# Fitting a helical minibinder to ribosomal protein L29

An arginine projects from a helix of the target, the 50S ribosomal protein L29 of Leuconostoc, beside a patch of leucine and isoleucine. Its charged tip can form salt bridges and hydrogen bonds, while its hydrocarbon stem offers a surface to nonpolar side chains.

Target sequence: MGFYDQKVLADKQKSAQAQLDNIDFKLKKIKGRSVQDLYDQHEIRTLTTQRDRLKIILQQLERQLRHSKSANKHAATQHFVRTNTHQHDL

Starting minibinder, 93 residues: MSIIIRFLDLLLDKAQKDGNPFLISVTKKLKKKVKKKIKKTKKSSTEVMFDIADDFLDTLNEIIDENLDDDDAEATSASVDLVQFHTQIFQML

Predicted starting complex, target first:
């Protein structure tokens, strides 16, 4: 069980970044052609939308990882202080 | 056509093992949409695959827009999996 989602969120961050890199590579390849057919044009629009969404998701993951790290540190400090000394630090 | 349903079943199994109720709910909704689309169209061609991919992308965009809240880690995690899954389906086209 451990800490909820820090490891999962970090793994998802790596996955989202890898997906973004792969999308950027595919877009470069398709746009490098002199002619794009109907399938290529649909793929460009789809990949561009997914790229923009992954950027938002990466921003959310970064914030959630920072928040989770801070919350876990705060919770651990509160628990330790209450068991060892009467509350003095926060 | 049926391969998309098989991939959605695999995604549902993963969502259940991960215990992500958001991913479970979204995957079930997508499966219903795909089954309904297949029944309505008599053509099982490239046009049907594009329609299904577009419906999937629209649903994904709605989910991401609904979950721009930083406090929903389950929805954010599910969104990563959904984008990856859509990419896998689109590669099969």
């Amino acid at each position: 069980m451990g800490f909820y989602d820090q490891k999962v969120l970090a793994d998802k961050q790596k996955s989202a970044q890898a997906q973004l890199d792969n999308i950027d590579f595919k877009l470069k390849k398709i746009k490098g052609r002199s002619v794009q057919d109907l399938y290529d044009q649909h793929e460009i629009r789809t990949l561009t939308t997914q790229r923009d969404r992954l950027k938002i998701i990466l921003q959310q993951l970064e914030r959630q990882l920072r928040h989770s790290k801070s919350a876990n540190k705060h919770a651990a400090t509160q628990h330790f202080v209450r068991t060892n000394t009467h509350q003095h630090d926060l | 056509m049926s391969i998309i349903i098989r991939f959605l079943d695999l995604l549902l199994d993963k969502a259940q093992k991960d215990g992500n109720p958001f991913l479970i709910s979204v995957t079930k909704k997508l499966k219903k949409k795909v089954k309904k689309k297949i029944k309505k169209t008599k053509k099982s061609s490239t046009e049907v695959m594009f329609d299904i991919a577009d419906d999937f992308l629209d649903t994904l965009n709605e989910i991401i827009d609904e979950n721009l809240d930083d406090d929903d880690a389950e929805a954010t995690s599910a969104s990563v999996d959904l984008v990856q899954f859509h990419t896998q389906i689109f590669q099969m086209l």

That arginine, Arg53, faced helix 3 of the binder, while binder helix 4 lay along a surface running from target Leu61 and Lys12 to His42. Each variant carried one or more swaps in the binder, made on the running best and compared with it. All structures and binding effects described here came from computation and would have to be confirmed by experiment.

## 1. N61H, S77H, V83A and F90Y

Binder Asn61 hydrogen-bonded to target Arg53. In binder helix 4, Ser77 rested against target Lys12, Val83 against target Gln50 and Leu54, and Phe90 against target His42 and Glu43.

The variant was a far poorer predicted binder than the starting design and had no reliable placement on the target. Alanine may have left a gap beside target Leu54, but the four effects could not be separated.

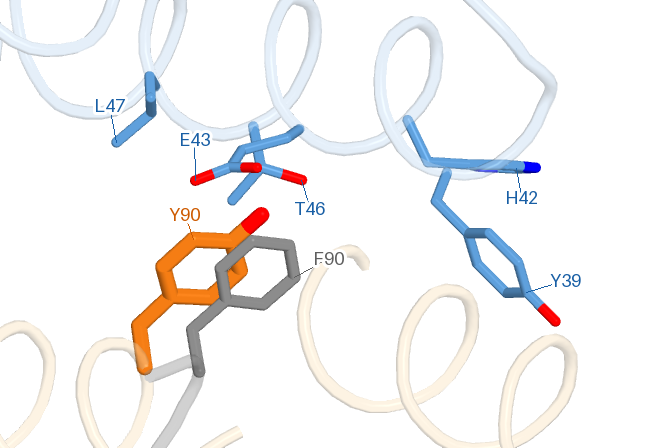
F90Y near target Tyr39, His42 and Glu43, with the old side chain gray, the new one orange and target residues blue. The close-ups each come from a single predicted structure, whose polar contacts are dashed; some don't hold up in repeat predictions, and the text doesn't count them.

## 2. K14D, N61L, N67S and V80N

Binder Lys14 sat near the similarly charged target Lys12, Asn61 bonded to target Arg53, and Asn67 grazed target Gln60. Binder Val80 nestled against target Lys12 and Ala16 and shared a backbone hydrogen bond with target Gln19.

These swaps were computed to be strongly unfavorable, and no dependable complex emerged. Any relief of charge repulsion was perhaps outweighed by putting polar asparagine in valine's place, or by leucine's inability to form a side-chain hydrogen bond.

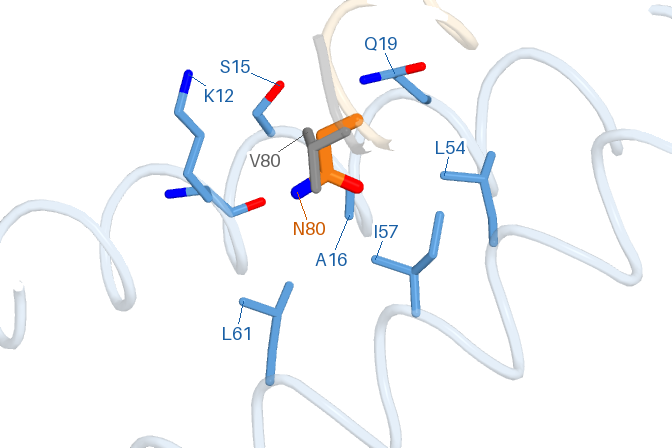
V80N, overlaid on the earlier design's pose, among target Lys12, Ala16 and Gln19.

## 3. I64Y, A73M, D81P and F90L

Binder Ile64 leaned on target Arg53 and Ile57, and Ala73 brushed target Leu9 and Gln64. Binder Asp81 formed a salt bridge with target Lys12, while Phe90 met target His42 and Glu43.

Predicted binding was much weaker, with the pose left uncertain. Proline is a plausible culprit, since it removes the charge at position 81 and lacks the backbone NH that a helix needs.

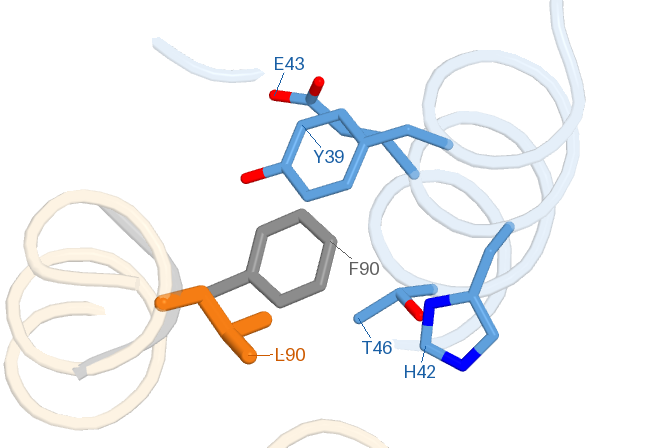
F90L, superimposed on the earlier design's pose, beside target His42, Glu43 and Thr46.

## 4. L68M, D70W, Q84R and L93I

In the binder's loops, Leu68 lightly touched target Ile56 and Gln60, Asp70 had no consistent partner, and Leu93 skimmed target Tyr39. Binder Gln84, in helix 4, lay against target Gln19 and shared a backbone hydrogen bond with it.

This combination was inferior by the score. Binder Arg84 kept the Gln19 interactions, Met68 grazed target Gln60, Trp70 grazed target Gln60 and Gln64, and Ile93 made no lasting contact. Such small shifts did not explain the decline.

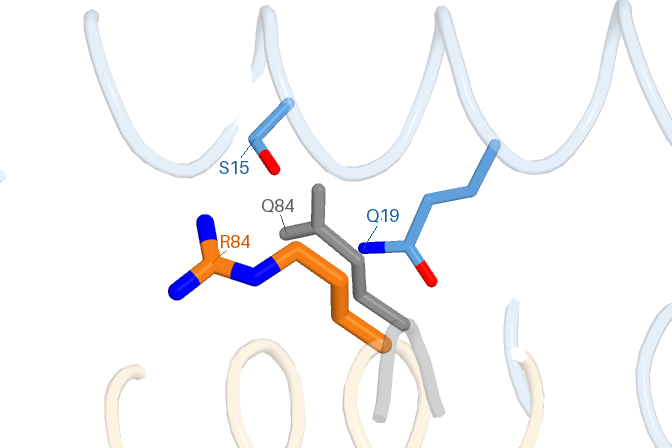
Q84R beside target Ser15 and Gln19.

## 5. V80L

Binder Val80, in helix 4, sat against target Lys12 and Ala16, with a backbone hydrogen bond to target Gln19.

Leucine was expected to reduce affinity, and the binder could no longer be placed with confidence. Both residues are hydrophobic and leucine suits helices well, so the likely problem was shape: a longer side chain where the helices approach closely.

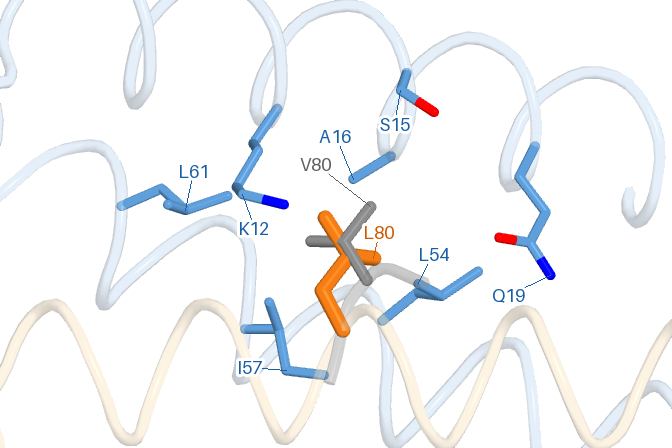
V80L among target Lys12, Ala16, Gln19 and Leu54.

## 6. I64Y

From helix 3, binder Ile64 covered parts of target Arg53 and Ile57.

Tyrosine left predicted binding about the same, and the starting design remained the running best. The ring lay against target Arg53 but no longer against Ile57, and binder Asp65 lost its salt bridge to Arg53. Aromatic rings pair well with arginine, which may have offset those losses.

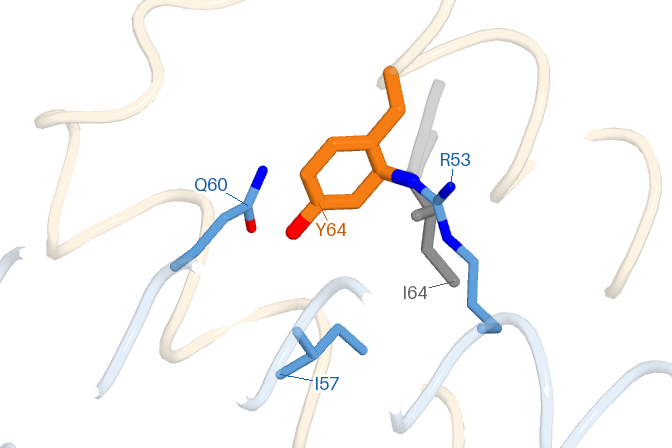
I64Y next to target Arg53, Ile57 and Gln60.

## 7. N61T, V80I, V83K and L93I

Binder Asn61 bonded to target Arg53, and Leu93 just reached target Tyr39. Binder Val80 engaged target Lys12, Ala16 and Gln19, while Val83, a turn further along, met target Gln50 and Leu54.

The variant was predicted to bind far more weakly, and its position was unresolved. Lysine at 83 would bring positive charge near target Arg53 and nonpolar Leu54, one possible cost among several.

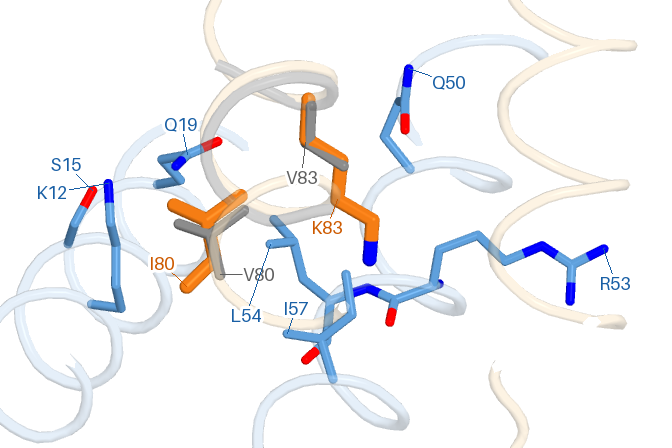
V83K and V80I, laid onto the earlier design's pose, with target Lys12, Gln50, Arg53 and Leu54.

## 8. N61W, D70W, E74V and V80Y

Binder Asn61 was hydrogen-bonded to target Arg53, and Val80 adjoined target Lys12, Ala16 and Gln19. Binder Asp70 lacked a stable contact, and Glu74 only brushed target Tyr4.

By the score, the result was greatly inferior. No trustworthy pose was found, but if leucine was already too large at position 80, tyrosine probably crowded it further.

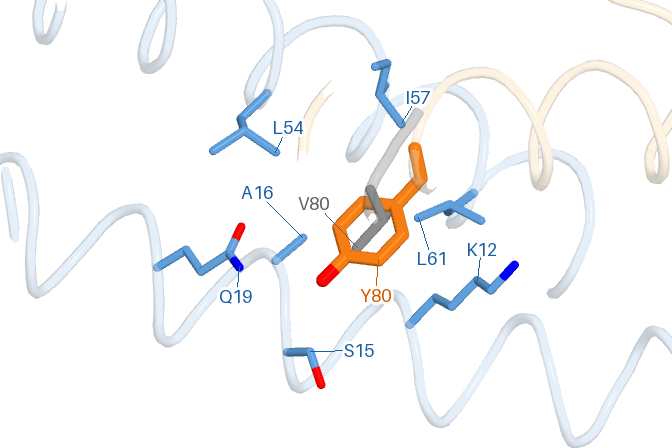
V80Y amid target Lys12, Ser15, Ala16 and Gln19.

## 9. L57Y, E74N, V83Q and H86K

Binder Leu57 rested on target Thr49, and Glu74 skimmed target Tyr4. Binder Val83 pressed against target Gln50 and Leu54, while His86 hydrogen-bonded to that same glutamine.

Together the swaps were expected to reduce affinity sharply, and the new contacts could not be assigned. Glutamine may have suited target Leu54 poorly, and lysine may have failed to replace the histidine's bond.

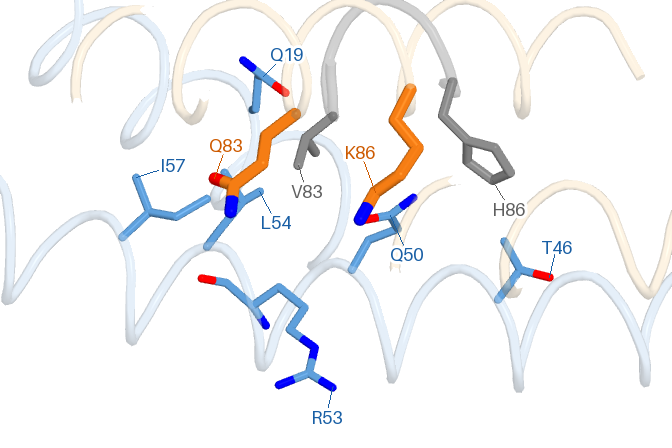
V83Q and H86K, overlaid on the earlier design's pose, near target Thr46, Gln50 and Leu54.

## 10. V83I

Binder Val83 touched target Gln50 and Leu54. Isoleucine retains valine's branch next to the backbone and adds one carbon.

This variant was predicted to bind more tightly and became the running best, so V83I was carried forward. Ile83 kept the old partners and also reached target Arg53 and Ile57. Elsewhere, binder Asp18 gained a salt bridge to target Lys12 and binder Leu68 settled onto target Arg53 and Ile57, although binder Phe50 left target Tyr39. The extra carbon probably filled spare hydrophobic space and helped seat the binder.

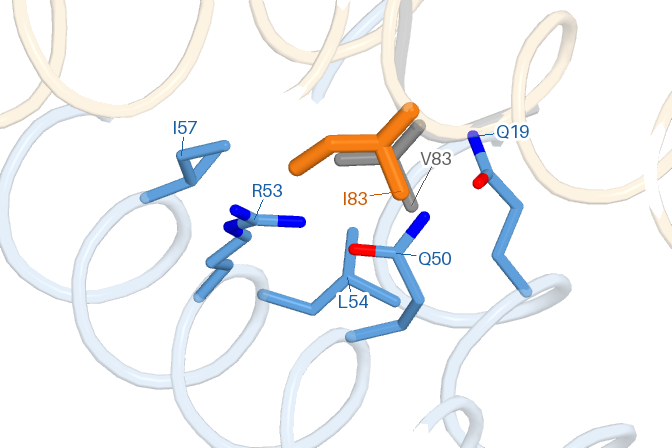
V83I with target Gln50, Arg53, Leu54 and Ile57.

## 11. A73G

Binder Ala73, early in helix 4, made only glancing contact with target Leu9 and Gln64.

Removing its methyl group was computed to be highly unfavorable. Glycine still grazed those residues, plus target Tyr4. However, binder Asp18 lost its bridge to target Lys12, and Leu68 shifted from target Arg53 and Ile57 to Gln60. Binder Phe50 and Asn61 gained packing, evidently without compensating. Glycine's flexibility may have loosened the helix and its neighboring loop.

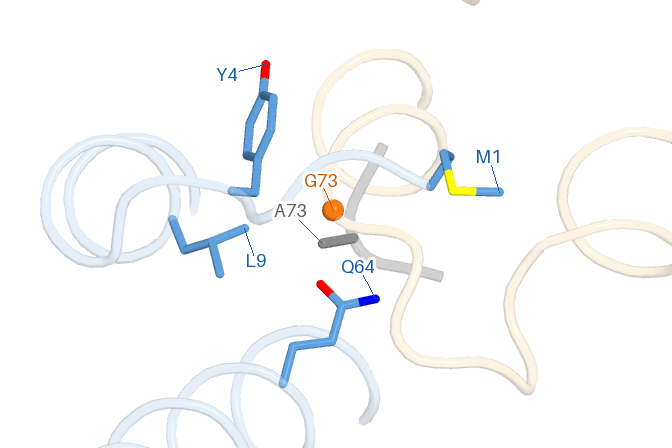
A73G near target Tyr4, Leu9 and Gln64.

## 12. Q84E

Binder Gln84 lay alongside target Gln19, linked to it by a backbone hydrogen bond.

Computed affinity was essentially unchanged, and the swap was not kept. Glutamate made the same contacts, presumably because it has nearly the same shape as glutamine. Its charge found no salt-bridge partner.

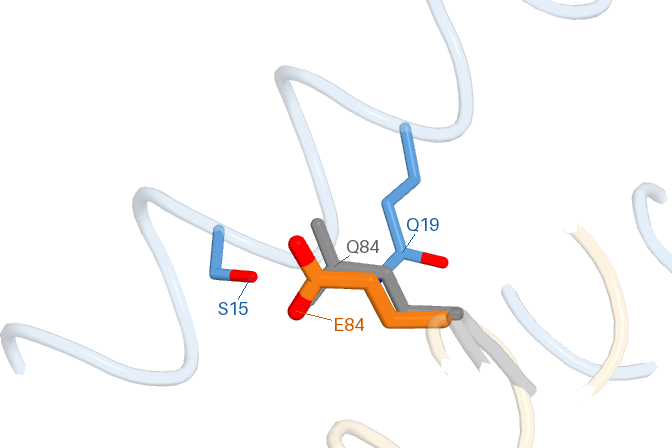
Q84E alongside target Ser15 and Gln19.

## 13. Q84R

The same binder glutamine, with its packing and backbone bond to target Gln19, was now exchanged for a longer, positive residue.

The result was a poorer predicted binder. Arg84 held the hydrogen bond but lost the packing. Binder Asp18 and Leu68 gave up the contacts that came with V83I, while Phe50 and Asn61 gained others. Arginine's length or charge may fit badly against this lysine-bearing target helix, which would also agree with variant 4.

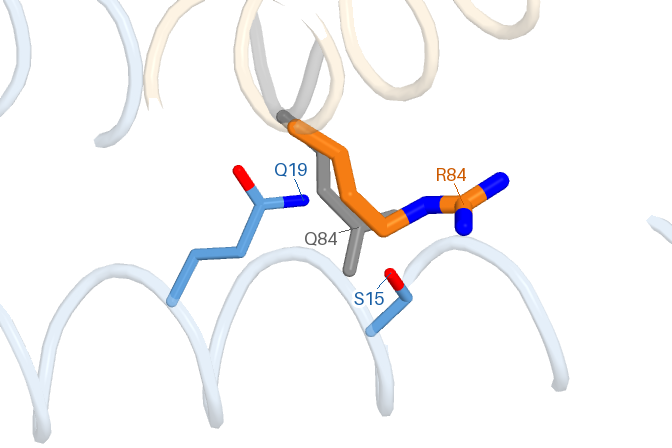
Q84R shown with target Ser15 and Gln19.

## 14. F90Y

In the running best, binder Phe90 spread across target Tyr39, His42, Glu43 and Thr46.

Adding a hydroxyl was about neutral by the score, so phenylalanine stayed. Tyr90 hydrogen-bonded to target His42 and kept the packing except on Tyr39, while binder Asp18 picked up target Val8. A hydrogen bond near the surface often just replaces one to water, which may explain the lack of gain.

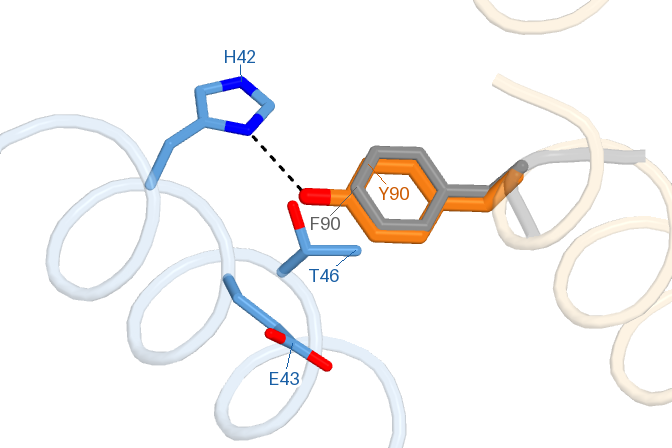
F90Y beside target His42, Glu43 and Thr46, with the old binder laid onto the new pose.

## 15. N61L, D70F, D71L and E74Q

Binder Asp71, in a loop, lay against target Gln60, formed a salt bridge with target Arg63 and hydrogen-bonded to target Gln64. Binder Asn61 bonded to target Arg53, while Asp70 and Glu74 brushed target Gln60 and Met1, respectively.

Much weaker binding was predicted. Binder Leu71 had only a backbone bond to target Gln64, and Phe70 and Gln74 found no steady partners. Binder Leu61 rested on target Thr49 and Arg53 without the hydrogen bond. The contacts that binder Asp18 and Leu68 had gained with V83I also vanished, despite new ones elsewhere. Removing three acidic residues probably hurt against this basic surface, although no swap was isolated.

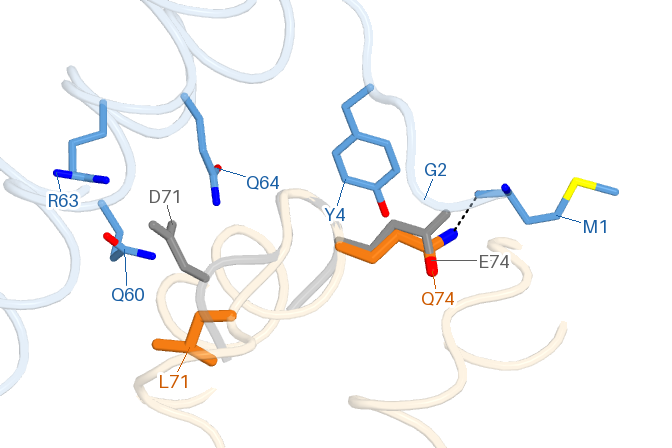
D71L and E74Q with target Met1, Gln60, Arg63 and Gln64.

## 16. L68F, T76I, V80A and I83L

Binder Leu68 covered target Arg53 and Ile57, with a backbone bond to Gln60. Binder Thr76 hydrogen-bonded to target Gln60 and Gln64 and touched target Leu61. Binder Val80 met target Lys12, Ala16 and Gln19, and Ile83 met target Gln50, Arg53, Leu54 and Ile57.

This set was far inferior by the score and yielded no convincing pose. Every replacement was nonpolar, suggesting that hydrophobicity could not substitute for matching shapes or threonine's hydroxyl.

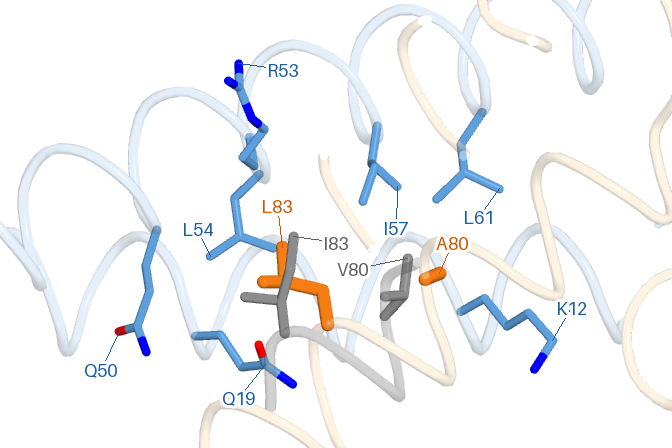
I83L and V80A among target Lys12, Gln19, Leu54 and Ile57.

## 17. I64V, S79L, Q84E and T87N

Binder Ile64 leaned on target Arg53, and Ser79 on target Ile57. Binder Gln84 had its packing and backbone bond with target Gln19, and Thr87 lightly touched target Gln50.

The swaps were expected to enhance affinity, and all four entered the running best. Each new residue kept its predecessor's partners, and binder Asp18 gained contact with target Val8. Leucine at 79 plausibly suited both its helix and nonpolar target Ile57 better than serine did. Still, only Q84E had been tried alone, with no clear effect, so the credit belonged to the group.

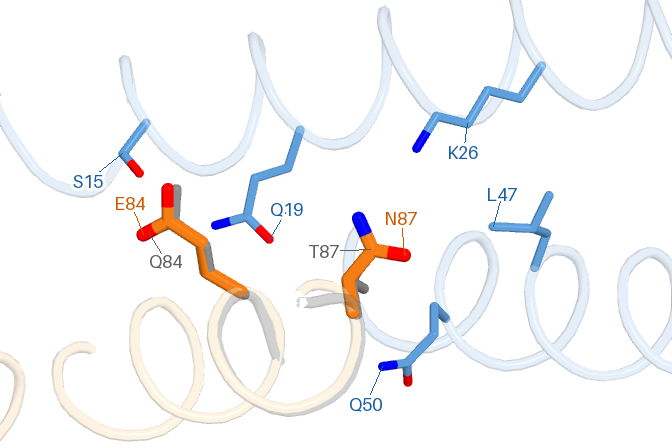
Q84E and T87N near target Gln19, Lys26 and Gln50.

## 18. N61Q, T76F, E84S and H86N

Binder Asn61 and His86 hydrogen-bonded to target Arg53 and Gln50, respectively, and Glu84 engaged target Gln19. Binder Thr76 was tucked against target Leu61 and Gln64, bonding to Gln60 and Gln64.

The variant was a much poorer predicted binder, with no well-defined complex. Phenylalanine may have been too bulky for threonine's place and could not supply its hydrogen bonds, though the other swaps may also have contributed.

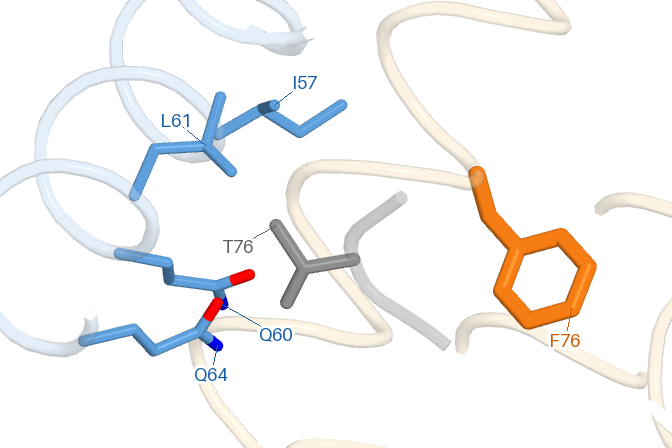
T76F, superimposed on the earlier design's pose, among target Ile57, Gln60, Leu61 and Gln64.

## The final design

Variant 17 was the overall best. With I64V, S79L, V83I, Q84E and T87N, it was predicted to bind far more tightly than the start, through a confidently modelled interface.

Final sequence: MSIIIRFLDLLLDKAQKDGNPFLISVTKKLKKKVKKKIKKTKKSSTEVMFDIADDFLDTLNEIVDENLDDDDAEATSALVDLIEFHNQIFQML

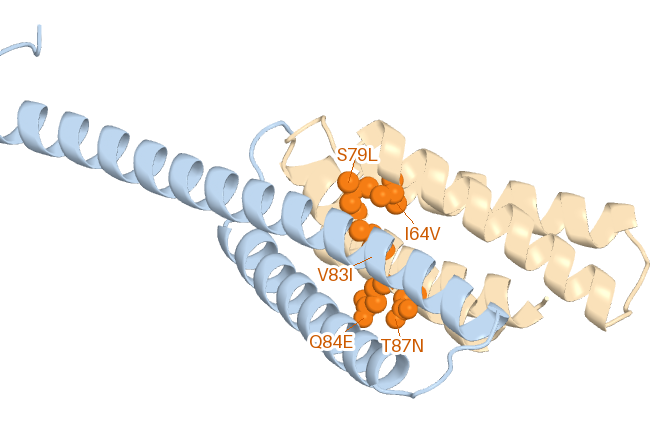
The whole final complex, with the target pale blue, the binder pale orange and side chains that differ from the start as orange spheres.

## What this target wants from a binder

The predictions favored closely fitted aliphatic side chains along binder helix 4: valine at 80 against target Lys12 and Ala16, and isoleucine at 83 against target Gln50, Arg53 and Leu54. Single swaps supported both choices. In the best design, binder Leu68 and Leu79 also covered target Ile57.

Polar partners surrounded this core, though their roles rested on modelled contacts and combined swaps. Binder Asp18 and Asp81 paired with target Lys12, Asn61 and Asp65 with target Arg53, and Asp71 with target Arg63. Binder Thr76 bonded to target Gln60 and Gln64, and His86 to target Gln50. There was more freedom at binder positions 64 (isoleucine, tyrosine or valine), 84 (glutamine or glutamate) and 90 (phenylalanine or tyrosine).

The predictions argued against leucine at binder position 80, arginine at 84 and glycine at 73. More tentatively, they disfavored other replacements for Val80, polar residues at 83, proline within helix 4, and nonpolar substitutes for Asp71 or Thr76.